A nanobody against a toxin-activating lysine-acyltransferase

The starting design is a 112-residue nanobody that sits with its CDR loops and part of its framework against a toxin-activating lysine-acyltransferase from Pseudomonadota. All structures and outcomes here are model predictions, and none is an experimental finding.

Target: MNQKQLLDLGRISWLWQNSELHKEWQVGAMSRYVLPAVASNQYLIIEHEGTPVAYCSWALFDEQAESEYVVDPASLSPQRWNCGERLWFIDWISPFNPRFTWMLRAELNNRFPGYLARAMRVKKTTDKARIASFSGKGLSREESHALRRQYFADMVEGVQEVQQAGADINVHTISG

Starting nanobody: EVQLVESGGGLVQAGGSLRLSCVASGISVKNMQVAWYRQPPGNERDWVATIGITRTAYADSVKGRFTVSRDNAKNTLYLQMNSLEPEDTATYYCWDIVRDIWGQGTLVTVSS

Numbering is sequential along each chain, with no antibody scheme. The binder's Gln33 in CDR1, with Ile53 and Thr54 in CDR2, gathers around the target's Gly84 and Glu85. Its CDR3 residues Trp95, Ile97 and Asp100 meet the target's Arg111, and framework Trp47 covers the target's Pro113. Each variant is compared with the working design, the best so far. Edits are always in the binder, and the partners they touch belong to the target.

1. What happens when CDR2 takes glycine 52 to alanine and threonine 54 to serine? The calculation favors the variant, and it becomes the working design. Ala52 rests against Glu85, which glycine only grazed. Ser54 gives up threonine's nonpolar contact with Glu85 but keeps the backbone and side-chain hydrogen bonds, and the binder's Thr50 gains a bond to the Pro113 backbone. Neither edit can be credited alone.

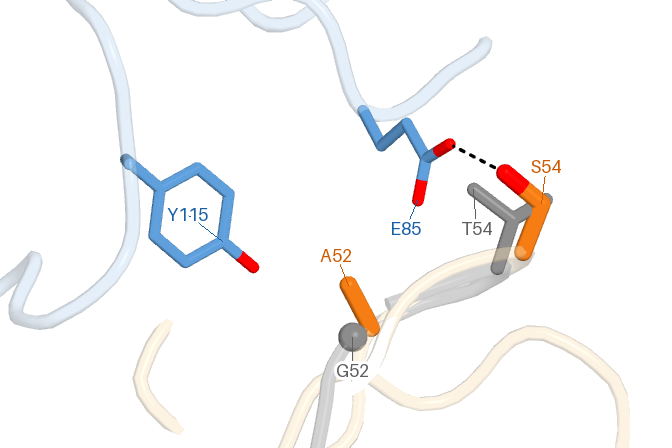
Glycine 52 to alanine and threonine 54 to serine beside Glu85 and Tyr115, with old side chains gray, new ones orange and target residues blue. In every panel, a dashed line is a polar contact in that particular model; some don't hold up in repeat predictions, and the text doesn't count them.

2. How about isoleucine 53 to glutamate with serine 54 to aspartate? The pair is predicted to be very damaging. The old residues both hydrogen-bond to Glu85, whereas the variant cannot be placed reliably on the target. Repulsion between the new carboxylates and Glu85 is a plausible cause.

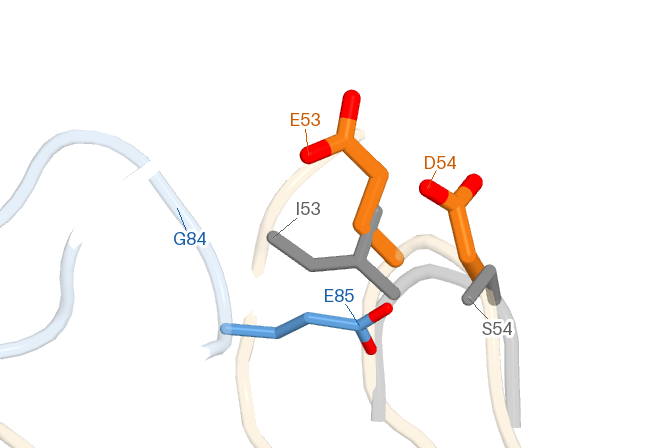
Isoleucine 53 to glutamate and serine 54 to aspartate, with Gly84 and Glu85.

3. What of glutamine 33 to lysine and serine 54 to asparagine? This is strongly disfavored by the calculation. Lys33 keeps the bond to the Gly84 backbone but trades Glu85 and Tyr115 for Leu60 and Asn82. Asn54 holds Glu85 through its backbone alone. The weakened hold on Glu85 may outweigh a new salt bridge from the binder's Asp100 to Arg111.

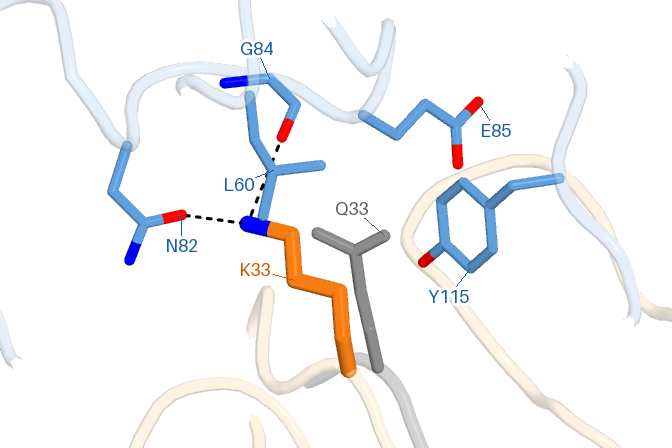
Glutamine 33 to lysine, with Leu60, Asn82, Gly84, Glu85 and Tyr115.

4. Where do alanine 52 to histidine and, in CDR3, valine 98 to asparagine lead? The prediction is that they are very harmful. His52 leaves Glu85 to lie against Tyr115 and bond to the Gly114 backbone. Asn98 keeps valine's backbone bond to Arg111 and adds bonds to Gln42 and Trp58. These richer contacts do not explain the result, though burying polar groups can cost more than their bonds repay.

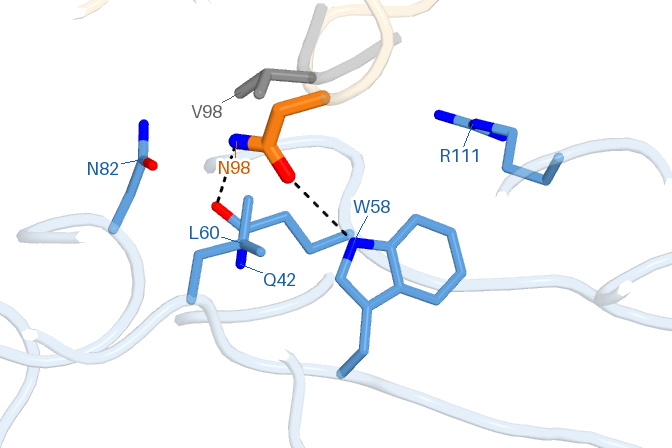
Valine 98 to asparagine, with Gln42, Trp58, Leu60, Asn82 and Arg111.

5. And serine 54 to asparagine with aspartate 100 to tyrosine? The calculation disfavors them. Tyr100 still touches Arg111 and now reaches Asn41 and Trp58, but position 54 again loses its side-chain bond to Glu85. The binder's Thr50 and Ile97 also lose their bonds to Pro113 and Arg111, so the ring's gains may not cover the losses.

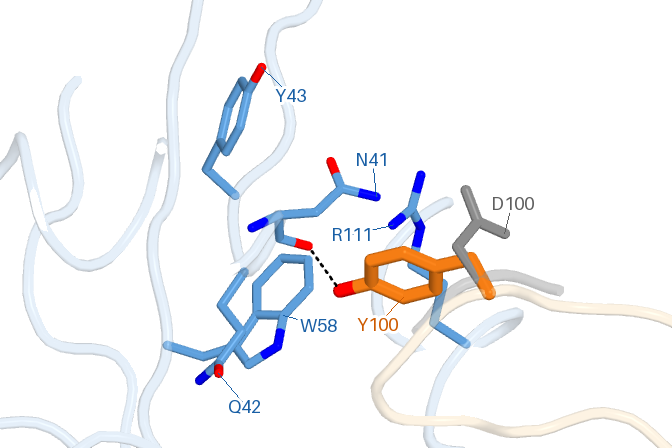
Aspartate 100 to tyrosine, with Asn41, Gln42, Tyr43, Trp58 and Arg111.

6. What follows from alanine 52 to proline and aspartate 100 to serine? Substantial damage is predicted. Pro52 adds Tyr115 to alanine's contact with Glu85, while Ser100 hardly reaches Arg111, which aspartate lay against. Proline may strain CDR2, or removing a negative charge near arginine may matter; the pair cannot tell us which.

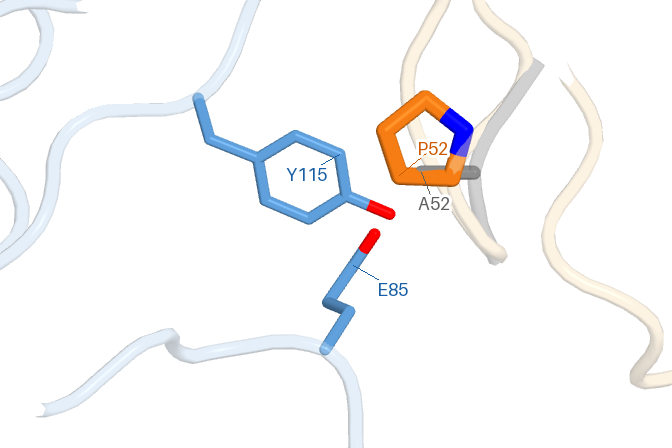
Alanine 52 to proline, with Glu85 and Tyr115.

7. How do serine 54 to glutamine and isoleucine 97 to valine fare? They are predicted to be harmful. Gln54 keeps only the backbone bond to Glu85. Val97, one carbon shorter than isoleucine, still meets Arg111 and Phe112 but falls short of Tyr115. Either loss could contribute.

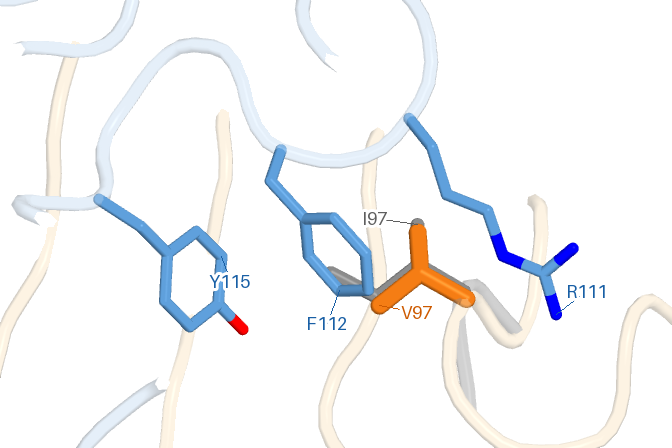
Isoleucine 97 to valine, with Arg111, Phe112 and Tyr115.

8. What does alanine 52 to leucine do alone? It is predicted to be advantageous and joins the working design. The contact moves from Glu85 to Tyr115, and the binder's Tyr37 and Trp95 settle against Pro113. An aromatic ring probably suits leucine's nonpolar surface. Histidine and proline also reached Tyr115, in disfavored pairs, so touching it is no guarantee.

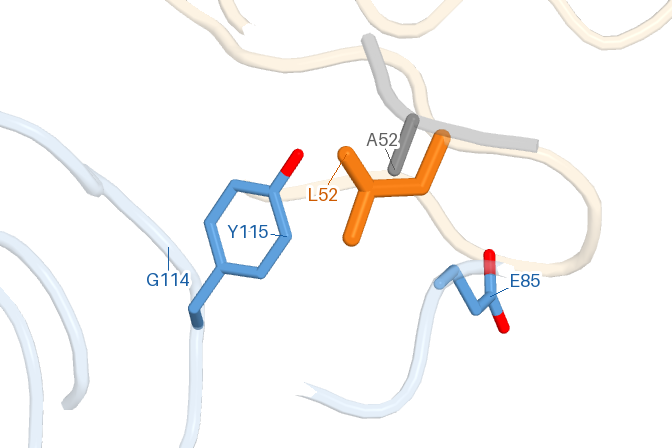
Alanine 52 to leucine, with Glu85, Gly114 and Tyr115.

9. What about serine 54 to proline with isoleucine 97 to tyrosine? The calculation heavily disfavors this variant. It yields no dependable binding geometry to compare with the old contacts at Glu85, Arg111, Phe112 and Tyr115. Proline lacks both serine's hydroxyl and its backbone NH, and tyrosine may be too bulky for isoleucine's place.

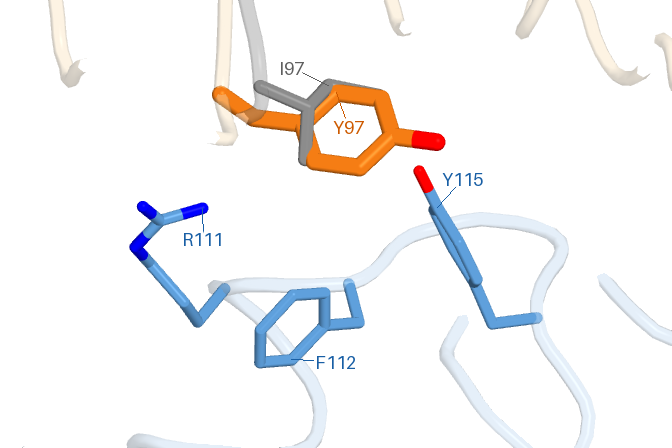
Isoleucine 97 to tyrosine, with Arg111, Phe112 and Tyr115, the variant laid onto the earlier design's pose.

10. What comes of isoleucine 53 to histidine and arginine 55 to tyrosine? These CDR2 edits are predicted to be damaging. His53 gains Cys83 but drops the backbone bond to Glu85. Tyr55 abandons arginine's partners, Gly114 and Leu147, for Glu85 and Tyr115. The whole binder shifts, and its Gln33 leaves Gly84, Glu85 and Tyr115 for Gln42, Trp58 and Leu60, apparently a poorer arrangement.

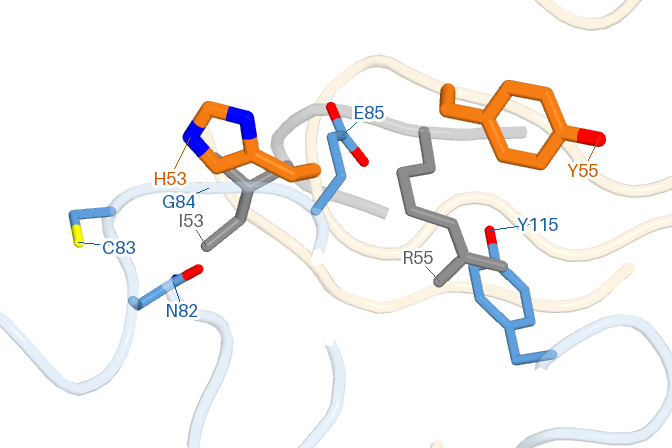
Arginine 55 to tyrosine and isoleucine 53 to histidine, with Asn82, Cys83, Gly84, Glu85 and Tyr115, the old binder laid onto the new pose.

11. How do alanine 57 to valine and arginine 99 to tyrosine compare? They are predicted to be helpful, and both enter the working design. In CDR2, alanine merely brushed Gly114, whereas Val57 nestles against it and Leu139. In CDR3, arginine had no lasting partner, whereas Tyr99 hydrogen-bonds to Asn82. Either edit or both may supply the gain.

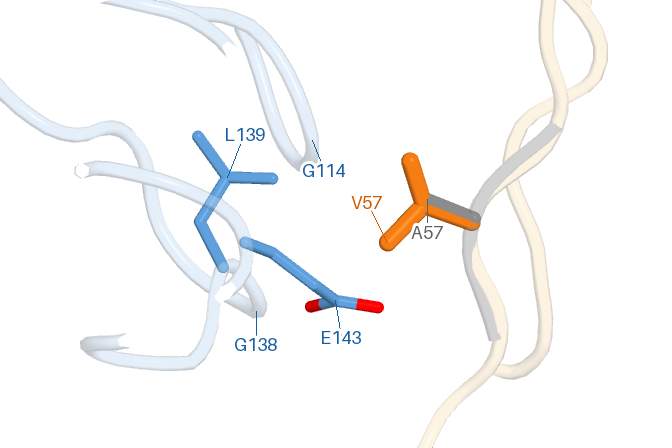
Alanine 57 to valine, with Gly114, Gly138, Leu139 and Glu143.

12. What is the effect of isoleucine 97 to asparagine? The edit is disfavored by the calculation. Asn97 keeps the backbone bond to Arg111 and adds one from its side chain, but loses Phe112 and Tyr115. Nonpolar contact with those rings seems worth more than the added bond.

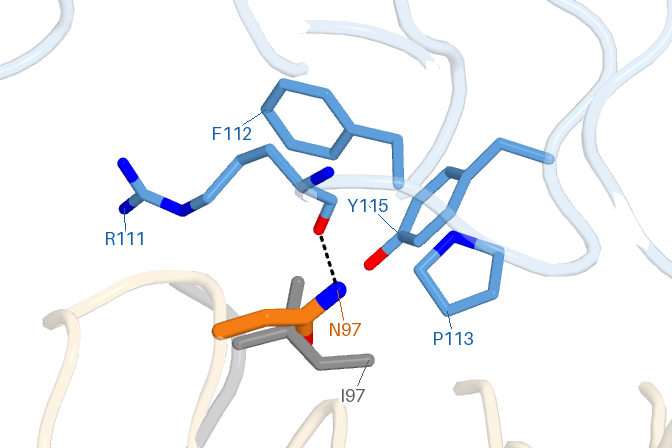
Isoleucine 97 to asparagine, with Arg111, Phe112, Pro113 and Tyr115.

13. And isoleucine 53 to threonine? It is predicted to be tolerated, with little change, so the working design keeps isoleucine. Thr53 retains the backbone bond to Glu85 and swaps nonpolar contact with Gly84 and Glu85 for a hydroxyl bond to Glu85. The exchange appears roughly even.

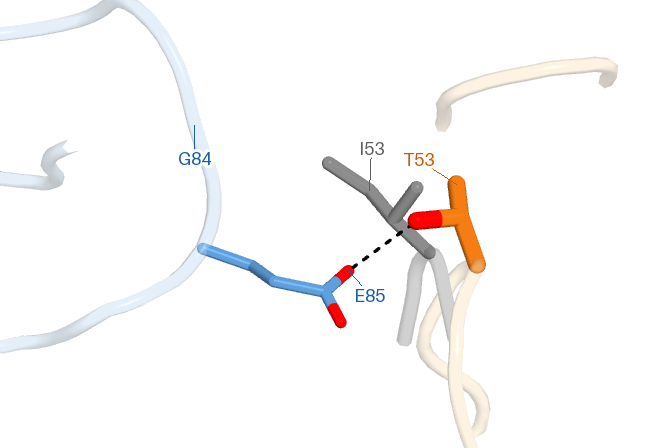
Isoleucine 53 to threonine, with Gly84 and Glu85.

14. What does isoleucine 97 to proline bring? The prediction is that it is harmful. The backbone bond to Arg111 survives, but contact with Phe112 and Tyr115 disappears. As with asparagine, this suggests that the side chain needs to reach those rings.

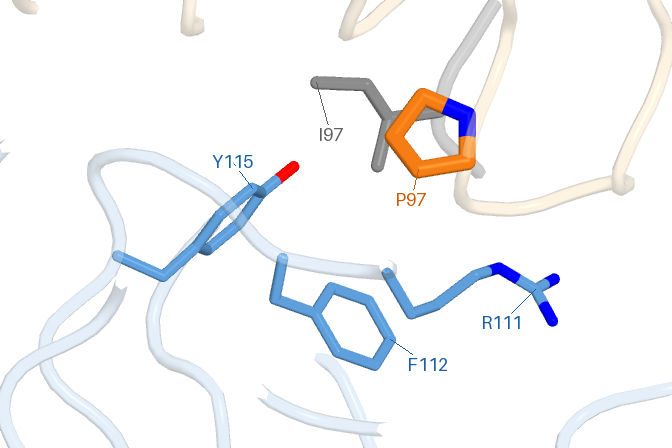
Isoleucine 97 to proline, with Arg111, Phe112 and Tyr115.

15. What of isoleucine 53 to phenylalanine with valine 98 to phenylalanine? The calculation strongly disfavors them. Phe53 keeps isoleucine's contacts. Phe98 leaves Leu60 for polar Gln42 and Asn82, and the binder's Tyr99 loses its bond to Asn82. Crowding there is plausible, although neither edit is tested alone.

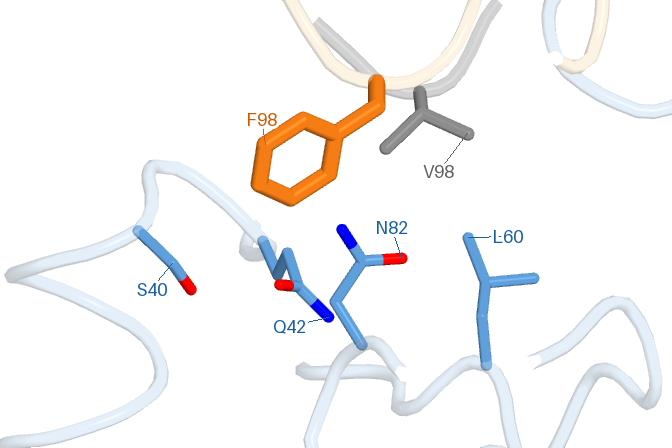
Valine 98 to phenylalanine, with Ser40, Gln42, Leu60 and Asn82.

16. How do glutamine 33 to histidine and serine 54 to proline turn out? They are predicted to be highly damaging. His33 keeps Glu85 and Tyr115 and gains Leu60 and Asn82, but loses the Gly84 bond. Pro54 scarcely meets Glu85, and the binder's Ile53 and Val57 lose Gly84 and Leu139. CDR2 seems to loosen without serine's bonds.

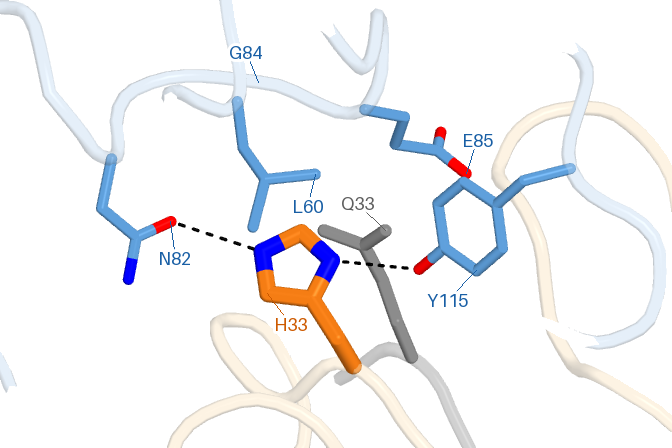
Glutamine 33 to histidine, with Leu60, Asn82, Gly84, Glu85 and Tyr115.

The best design overall is variant 11, carrying Leu52, Ser54, Val57 and Tyr99. The calculation favors it by a wide margin over the start and models its interface with confidence.

Final nanobody: EVQLVESGGGLVQAGGSLRLSCVASGISVKNMQVAWYRQPPGNERDWVATILISRTVYADSVKGRFTVSRDNAKNTLYLQMNSLEPEDTATYYCWDIVYDIWGQGTLVTVSS

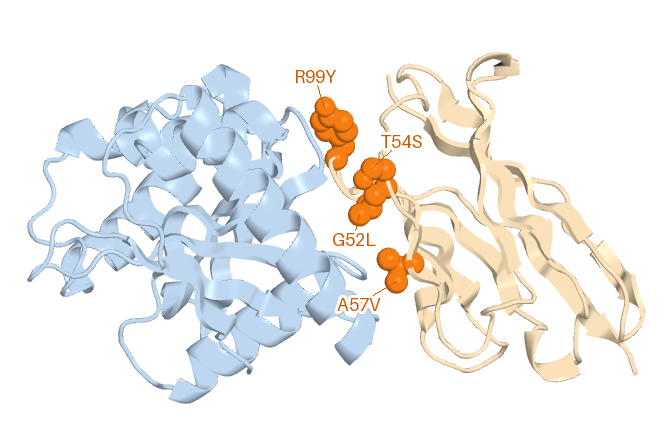
The final complex, with the target pale blue, the binder pale orange and side chains that differ from the start as orange spheres.

What does this target want from a binder? Around its Gly84 and Glu85, the predictions favor the binder's Gln33, isoleucine or threonine at 53, and a small hydroxyl side chain at 54. Every replacement of Ser54 is disfavored, though always alongside another edit.

Along the target's Arg111 to Tyr115, they favor aliphatic side chains: the binder's Leu52 against Tyr115, and Ile97 against both Phe112 and Tyr115. The binder's Tyr37, Trp47 and Trp95 cover Pro113, while Thr50 and Arg55 bond to the target's backbone. Around this core, the favored design pairs its Val57 with Leu139, Val98 with Leu60, Tyr99 with Asn82, and framework Lys63 with Glu143 in a salt bridge.

The predictions argue most directly against asparagine or proline at binder position 97. Paired edits also caution against acids facing Glu85, proline in CDR2, and large rings at 97 or 98. Extra hydrogen bonds alone do not ensure better predicted binding.